# Minibinder variants against leucine-rich repeat-containing protein 57

The target was leucine-rich repeat-containing protein 57 from Danio rerio.

Target sequence: MGNSALKAHLETSQKTGVFQLTGKGLTEFPEDLQKLTANLRTVDLSNNKIEELPAFIGSFQHLKSFTISCNKLTSLPNDIGKLKKLETLILNGNQLKQLPSSIGQLKSLRTLSLSGNQFKEFPSGLGTLRQLDVLDLSKNQIRVVPAEVAELQAIEINLNQNQISSVTQEVSRTPRLKVLRLEENCLELSSIPLSILTDSQVSLLSVEGNLFEVKKMRDLEGYDKYMERFTATKKKFA

Starting binder: LTPRSRRNRAELQQKMALLAQASAAGAGNSEMKDLFAALAEEIINAADNDDDLTDDDRDDVAEMIIILRDEAQRLQAQ

A model of the two together, with the target as the first chain:
């Protein structure tokens, strides 16, 4: 990519607060963005070849949206936690295996998307994200939905296309959970915690593509209570 | 509801209708996907700043945005 194209993007971004440079084969985070830490509200660096984020990522004090999908990130620096106004963090299609402990400091975060990474365990430390609405962990290698999920504030948790064979009964205590996606995992019918059907607010539980026929869900205790919630949600939004 | 709250609710409903139109139009078009995201952010911020909305109302808004995102993705896959 030519130096003049980057310079033009920087000049426009200073005025708009938006920096978008996608599909350009970047191998490093653009150092010149350090000059715009007071201006930028939105950054999209998707479809490049960036392997790491610099420590100055934490200096973007007004950043609300950061998208860096389909790059080569293997980790995030602890400085990511300094982004106090960040509402949307999209990291799909990287090589992440864990999150830094500072991830829980993202006080304004509403959407965290980590689809298509290399997580083998459900990431810890997300319970402090009080504004979190959407957590996307699809297309990872997670095997268990652990008890810590009950600490999450998310309305939607997407775990489609993992290797999940066990789901904690505590998921029914997740206070705002309405949508739980578990399609294309390794669940047996007995893996479904009945409390999610009988004693939760979940109105969409998707389990297609597991190790049982979906119609067998009708045989589980609480299925009718769940279907009441599912039907009521459709009427509310019709 | 107060008259001010009725206006806020009506404005929120109008923005949700625009979001649904963007959802239906957005398959395969990156500019429309960016428009959807911007509208969704605006709607969430408006709902959070409306003191007359309950926590349940805010959750309903977030859930509806999730539903519209699903619809947009389903249409794109066709």

Every structure and binding outcome here came from computation, not from experiment.

1. The first design put tyrosines in place of the binder's Asn45, on helix 2, and Ala62, on helix 3. It ranked far below the start, which remained the parent. Asn45 had only grazed target Lys64 and Glu87, as Ala62 had target Asp133 and Ile155. There may have been too little room for the rings, but the model gave no reliable complex, and neither substitution could be blamed individually.

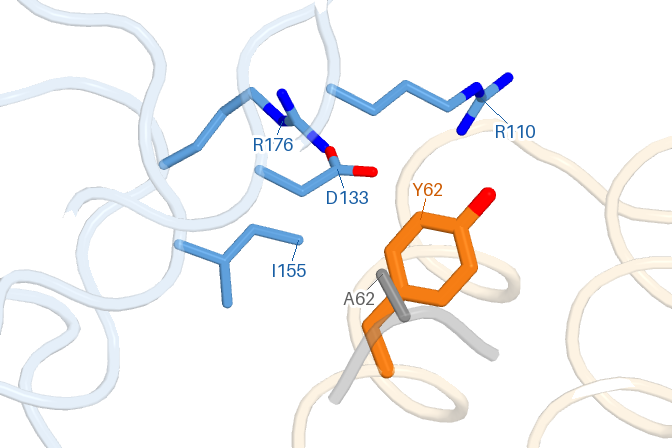
Tyrosine in place of Ala62, with the old side chain gray, the new one orange, and target Arg110, Asp133, Ile155 and Arg176 blue. Here and below, any dashes link polar atoms that lie close in one sampled model; a bond that most other predictions lack is treated as absent in the text.

2. With glutamine in place of Ser30, on helix 2, predicted binding was slightly weaker. Neither side chain kept a contact with the target. Elsewhere, binder Asp60 gained a salt bridge to target Lys178, which did not explain the decline. The parent was retained.

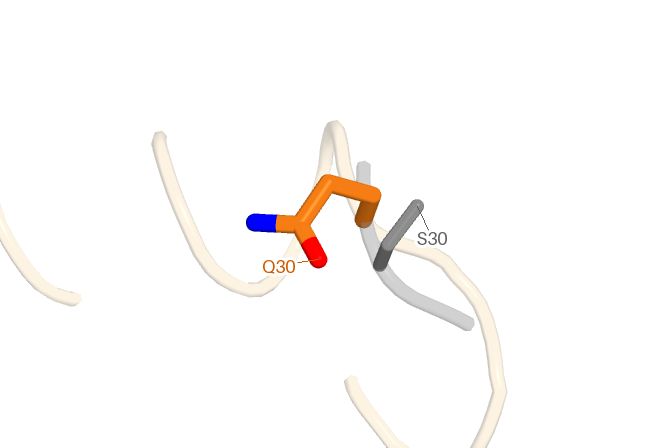
Glutamine in place of Ser30, with no target residue near enough to draw.

3. Glutamate in place of Asn45 left the ranking about the same and was not kept. The new carboxylate formed a salt bridge with target Lys64 but also sat near target Glu87, so attraction and repulsion may have cancelled. Among other adjustments, binder Glu41 paired with target Arg41, while binder Asp60 came off target Phe237.

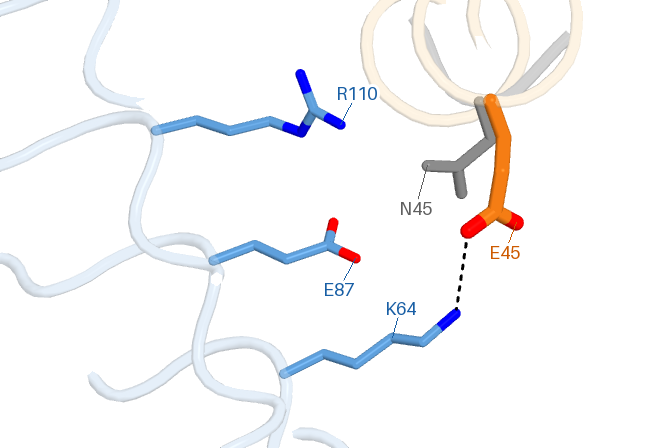
Glutamate in place of Asn45, beside target Lys64, Glu87 and Arg110.

4. Tryptophan in place of Asp70, on helix 3, made the design far less likely to bind, by the model. The aspartate had formed a salt bridge with target Arg181, despite the like charge of target Glu156 nearby. Losing that pairing or adding a bulky indole could have been responsible, but the binder could not be placed with confidence. Asp70 stayed.

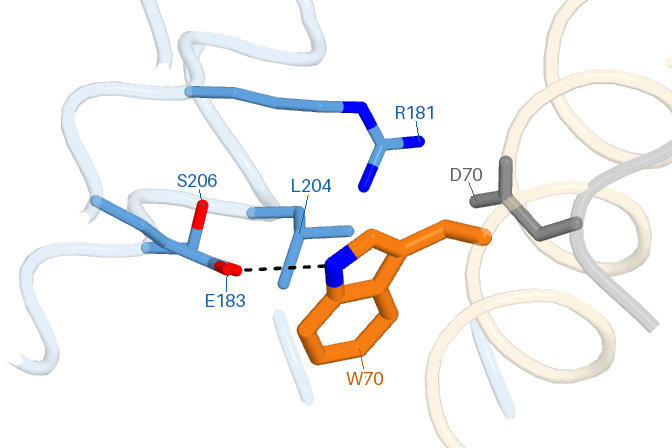
Tryptophan in place of Asp70, with target Arg181, Glu183, Leu204 and Ser206.

5. Alanine in place of Glu42, on helix 2, came together with aspartate in place of Arg58, on helix 3. Predicted binding was far weaker, and both were dropped. Neither original residue had a steady target contact, and the variant had no dependable binding geometry, so the contacts offered no explanation.

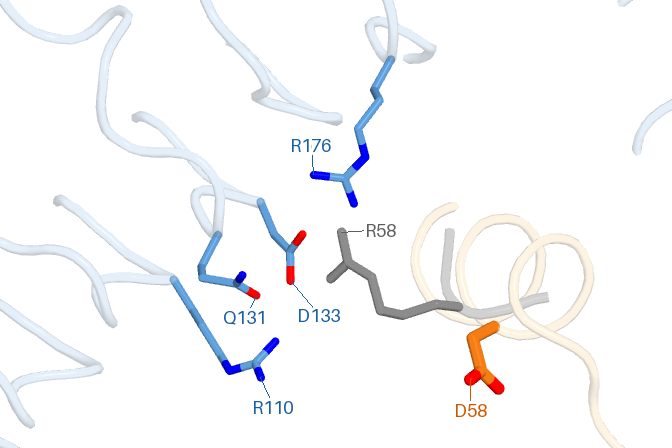
Aspartate in place of Arg58, with target Arg110, Gln131, Asp133 and Arg176.

6. A design with glutamine in place of Ser30 and methionine in place of Glu63, on helix 3, ranked higher and became the parent. Glu63 had lain against target Lys178 and Phe237, making a salt bridge to the lysine and a hydrogen bond to target Ser203. Met63 gave up those polar bonds and nestled against target Val179 and Phe237. Gln30 made no steady contact and had not helped alone, so the likelier cause was a flexible, nonpolar side chain suiting this hydrophobic patch.

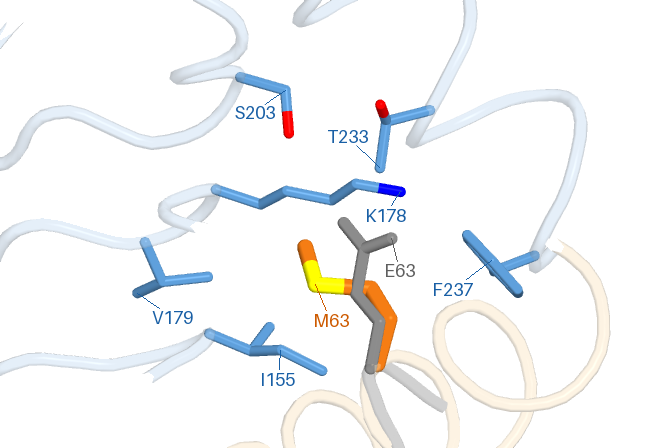
Methionine in place of Glu63, among target Ile155, Lys178, Val179, Ser203, Thr233 and Phe237.

7. Tyrosine in place of Ile66, on helix 3, weakened predicted binding and was set aside. Like the isoleucine, it touched target Val134, Ile155 and Glu156, and it added a backbone hydrogen bond with target Arg181. However, the binder shifted. Helix 1 reached the target's C-terminus, while binder Ile44 and Asp48 left target Arg110 and binder Met63 left target Phe237. The larger ring apparently fitted only at the expense of other contacts.

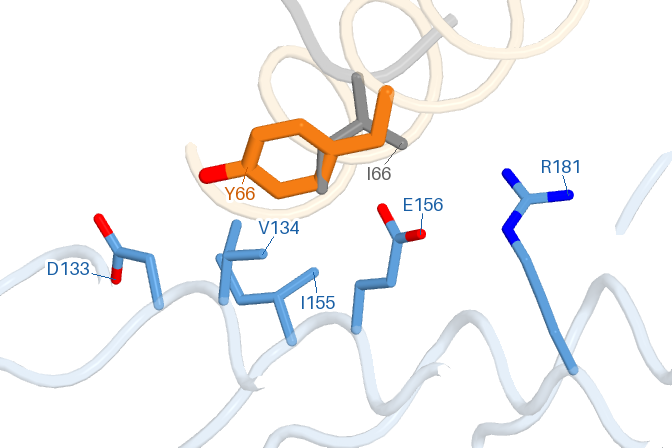
Tyrosine in place of Ile66, with target Asp133, Val134, Ile155, Glu156 and Arg181.

8. Methionines in place of Asp60 and Arg69, both on helix 3, gave a design that ranked far lower, leaving the parent unchanged. Asp60 had paired with target Lys236 and rested on target Phe237, and Arg69 had paired with target Glu156. Methionine could sustain neither salt bridge, which may be why no convincing complex emerged, although the two effects could not be separated.

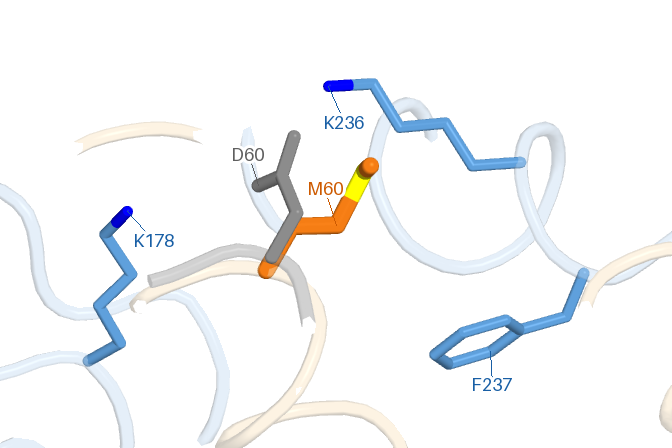
Methionine in place of Asp60, near target Lys178, Lys236 and Phe237.

9. With aspartates in place of Glu41 and Asn49, on helix 2, the design was about as likely to bind as the parent, by the model. Glu41 had formed a salt bridge with target Lys64, whereas the shorter Asp41 lay near the like-charged target Glu87, at no evident cost. Position 49 had no steady contact in either form. Neither substitution was carried forward.

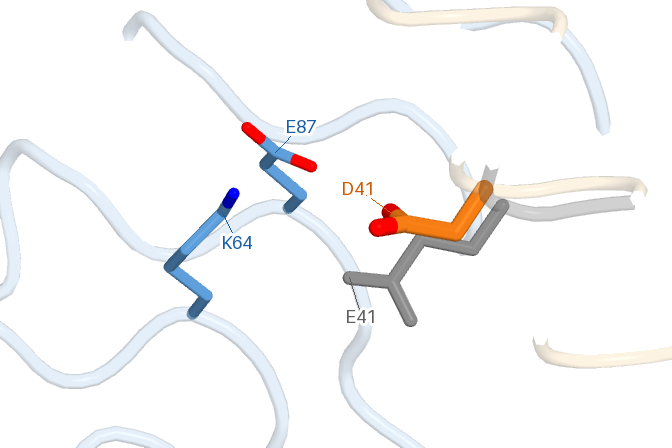
Aspartate in place of Glu41, beside target Lys64 and Glu87.

10. Alanine in place of Ile44, on helix 2, made predicted binding far stronger, and this design became the parent. The isoleucine had pressed against target Arg110, which alanine scarcely reached. New packing appeared elsewhere: binder Arg9 and Leu12, on helix 1, met target Ala238 and Phe237 respectively, and binder Met63 met target Ile155. Removing a branched hydrophobic group from beside the arginine may have let the whole binder settle better.

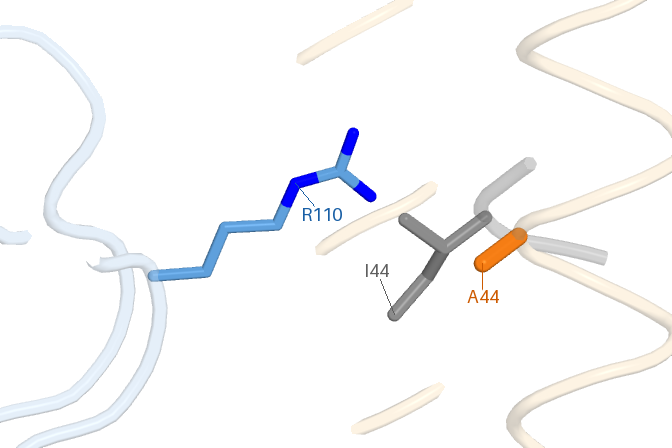
Alanine in place of Ile44, next to target Arg110.

11. Arginine in place of Ala44, combined with methionine in place of Gln76 near the end of helix 3, ranked higher, and both were kept. Arg44 lay along target Arg110 despite their shared charge and formed a salt bridge with target Asp133. Binder Leu1 and Arg9 also gained packing against target Lys236 and Phe237, respectively. Position 76 made no lasting contact before or after, so the salt bridge was a plausible cause, though it was not tested alone.

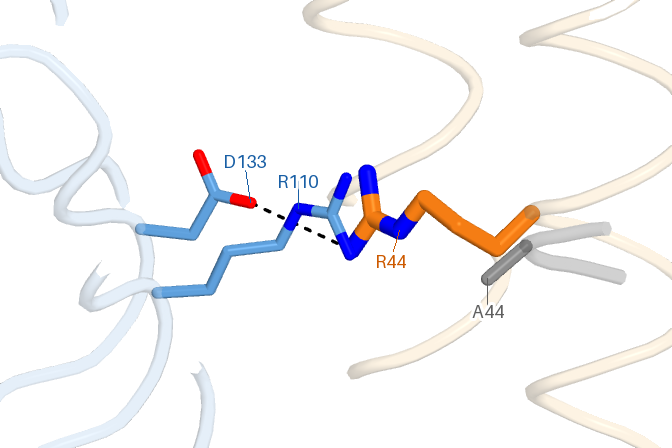
Arginine in place of Ala44, with target Arg110 and Asp133.

12. Glutamine in place of Met63 and threonine in place of Asp70 left predicted binding slightly weaker, so the parent stood. Gln63 still touched target Lys178 and Phe237 but lost methionine's contacts with target Ile155 and Val179. Thr70 merely brushed target Arg181, giving up the salt bridge but also the repulsion from target Glu156. Either substitution could have accounted for the small decline.

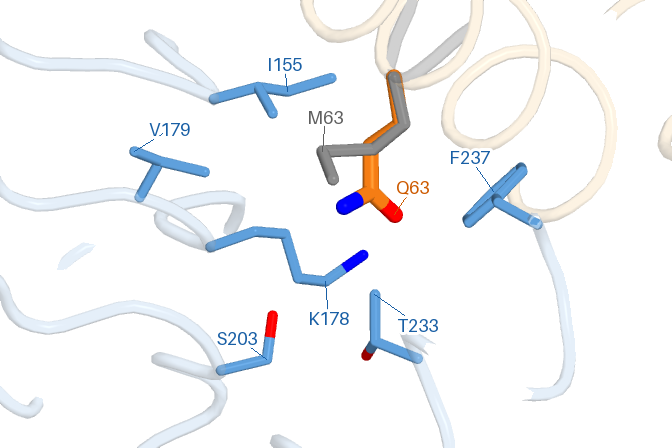
Glutamine in place of Met63, among target Ile155, Lys178, Val179, Ser203, Thr233 and Phe237.

13. Valine in place of Arg58 and asparagine in place of Gln73, both on helix 3, made binding far less likely, by the model, and were discarded. Neither position held a target contact before or after, yet the binder moved. Its Leu1 and Arg9 lost contacts with target Lys235 through Phe237, and its Glu11 and Gln14 engaged target Arg110. The effect was presumably indirect, perhaps because valine and asparagine are both relatively poor helix formers.

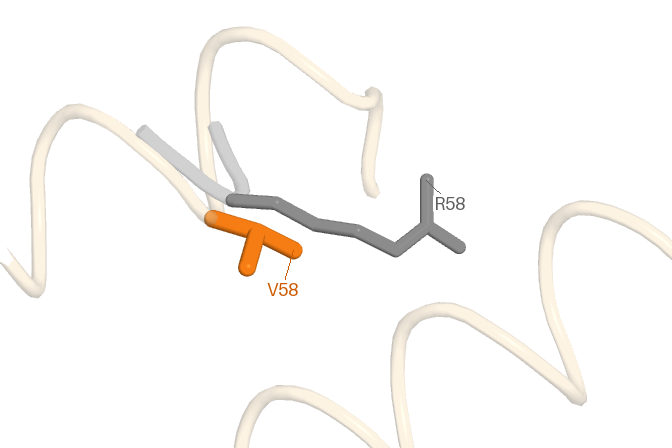
Valine in place of Arg58, with no target residue close enough to show.

14. Serine in place of Gln30, restoring the starting residue, ranked far lower, and glutamine stayed. Gln30 had only skimmed target Gln20, and serine made no steady contact. Binder Leu1 and Arg9 again lost contacts near the target's C-terminus, and binder Arg44 came close to the like-charged target Arg176. The local contacts did not explain so large a drop. Since glutamine had been slightly unfavorable in design 2, its value seemed to depend on the surrounding sequence.

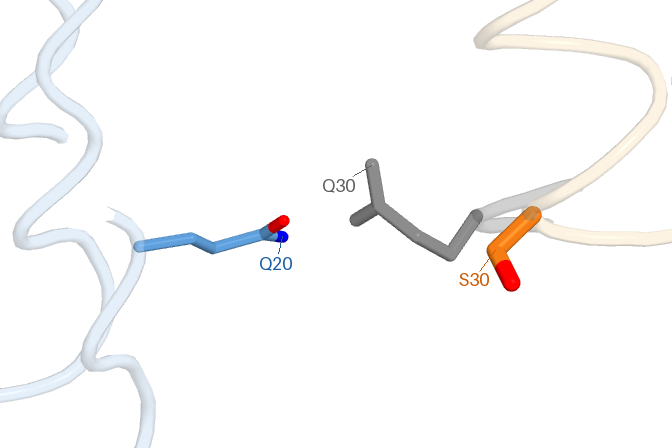
Serine in place of Gln30, near target Gln20.

15. Valine in place of Asp60 left predicted binding essentially unchanged and was not adopted. It kept the packing against target Phe237 without the salt bridge to target Lys236. Binder Gln13 gained a hydrogen bond to the Phe237 backbone, while binder Leu1, Arg9 and Met63 lost some packing. The charge at position 60 looked dispensable in this parent.

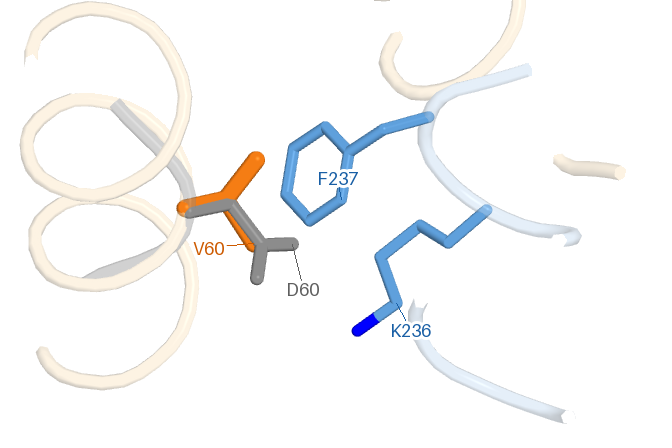
Valine in place of Asp60, beside target Lys236 and Phe237.

16. Aspartate in place of Ser5, on helix 1, together with asparagine in place of Asp60, ranked about level with the parent and did not replace it. Asp5 leaned on target Lys236, which serine had hardly touched. Asn60 lost the salt bridge but stayed against target Phe237, as valine had, and binder Met63 again slipped off target Lys178.

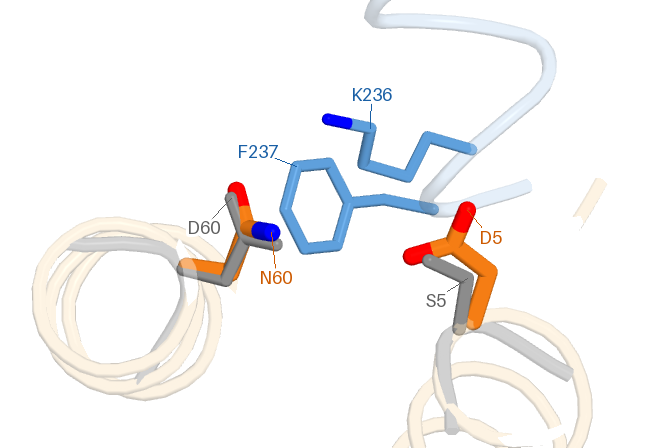
Asparagine in place of Asp60 and aspartate in place of Ser5, with target Lys236 and Phe237.

The best overall was design 11, which carried Gln30, Arg44, Met63 and Met76 and ranked far above the start, with a confidently predicted interface.

Final binder: LTPRSRRNRAELQQKMALLAQASAAGAGNQEMKDLFAALAEEIRNAADNDDDLTDDDRDDVAMMIIILRDEAQRLMAQ

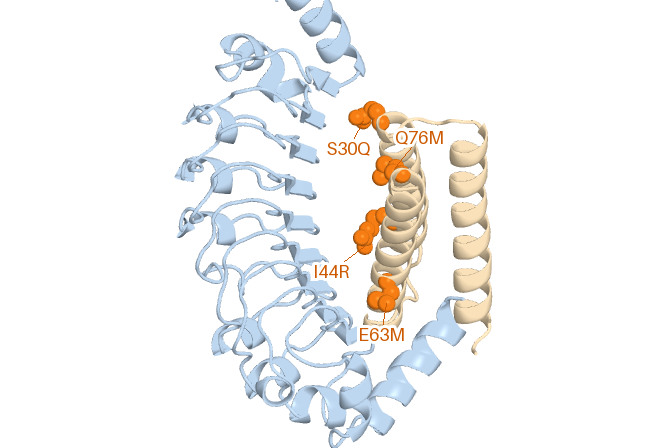
The final complex, with the target pale blue, the binder pale orange and the side chains that differ from the start as orange spheres.

The predictions favored an interface built on a nonpolar face of helix 3. Binder Met63 lay among target Ile155, Lys178, Val179 and Phe237, and binder Ile66 covered target Val134, Ile155 and Glu156. The binder's Met64, Ile67 and Leu12 gathered around target Phe237, while its Arg9 and Gln13 hydrogen-bonded to the neighboring target backbone. Salt bridges bordered this patch, from binder Asp59 to target Arg176 and Lys178, binder Arg69 to target Glu156, and binder Asp70 to target Arg181.

At binder position 44, the model preferred alanine to isoleucine, and its best design had an arginine reaching target Asp133. Position 60 tolerated aspartate, valine or asparagine, all touching target Phe237, and glutamine was favored at position 30 in the final sequence. The predictions argued against large aromatics at positions 66 and 70, paired tyrosines at 45 and 62, and paired methionines at 60 and 69. Both designs that replaced Arg58 also ranked far lower, though each carried a second substitution, so even positions without target contacts called for care.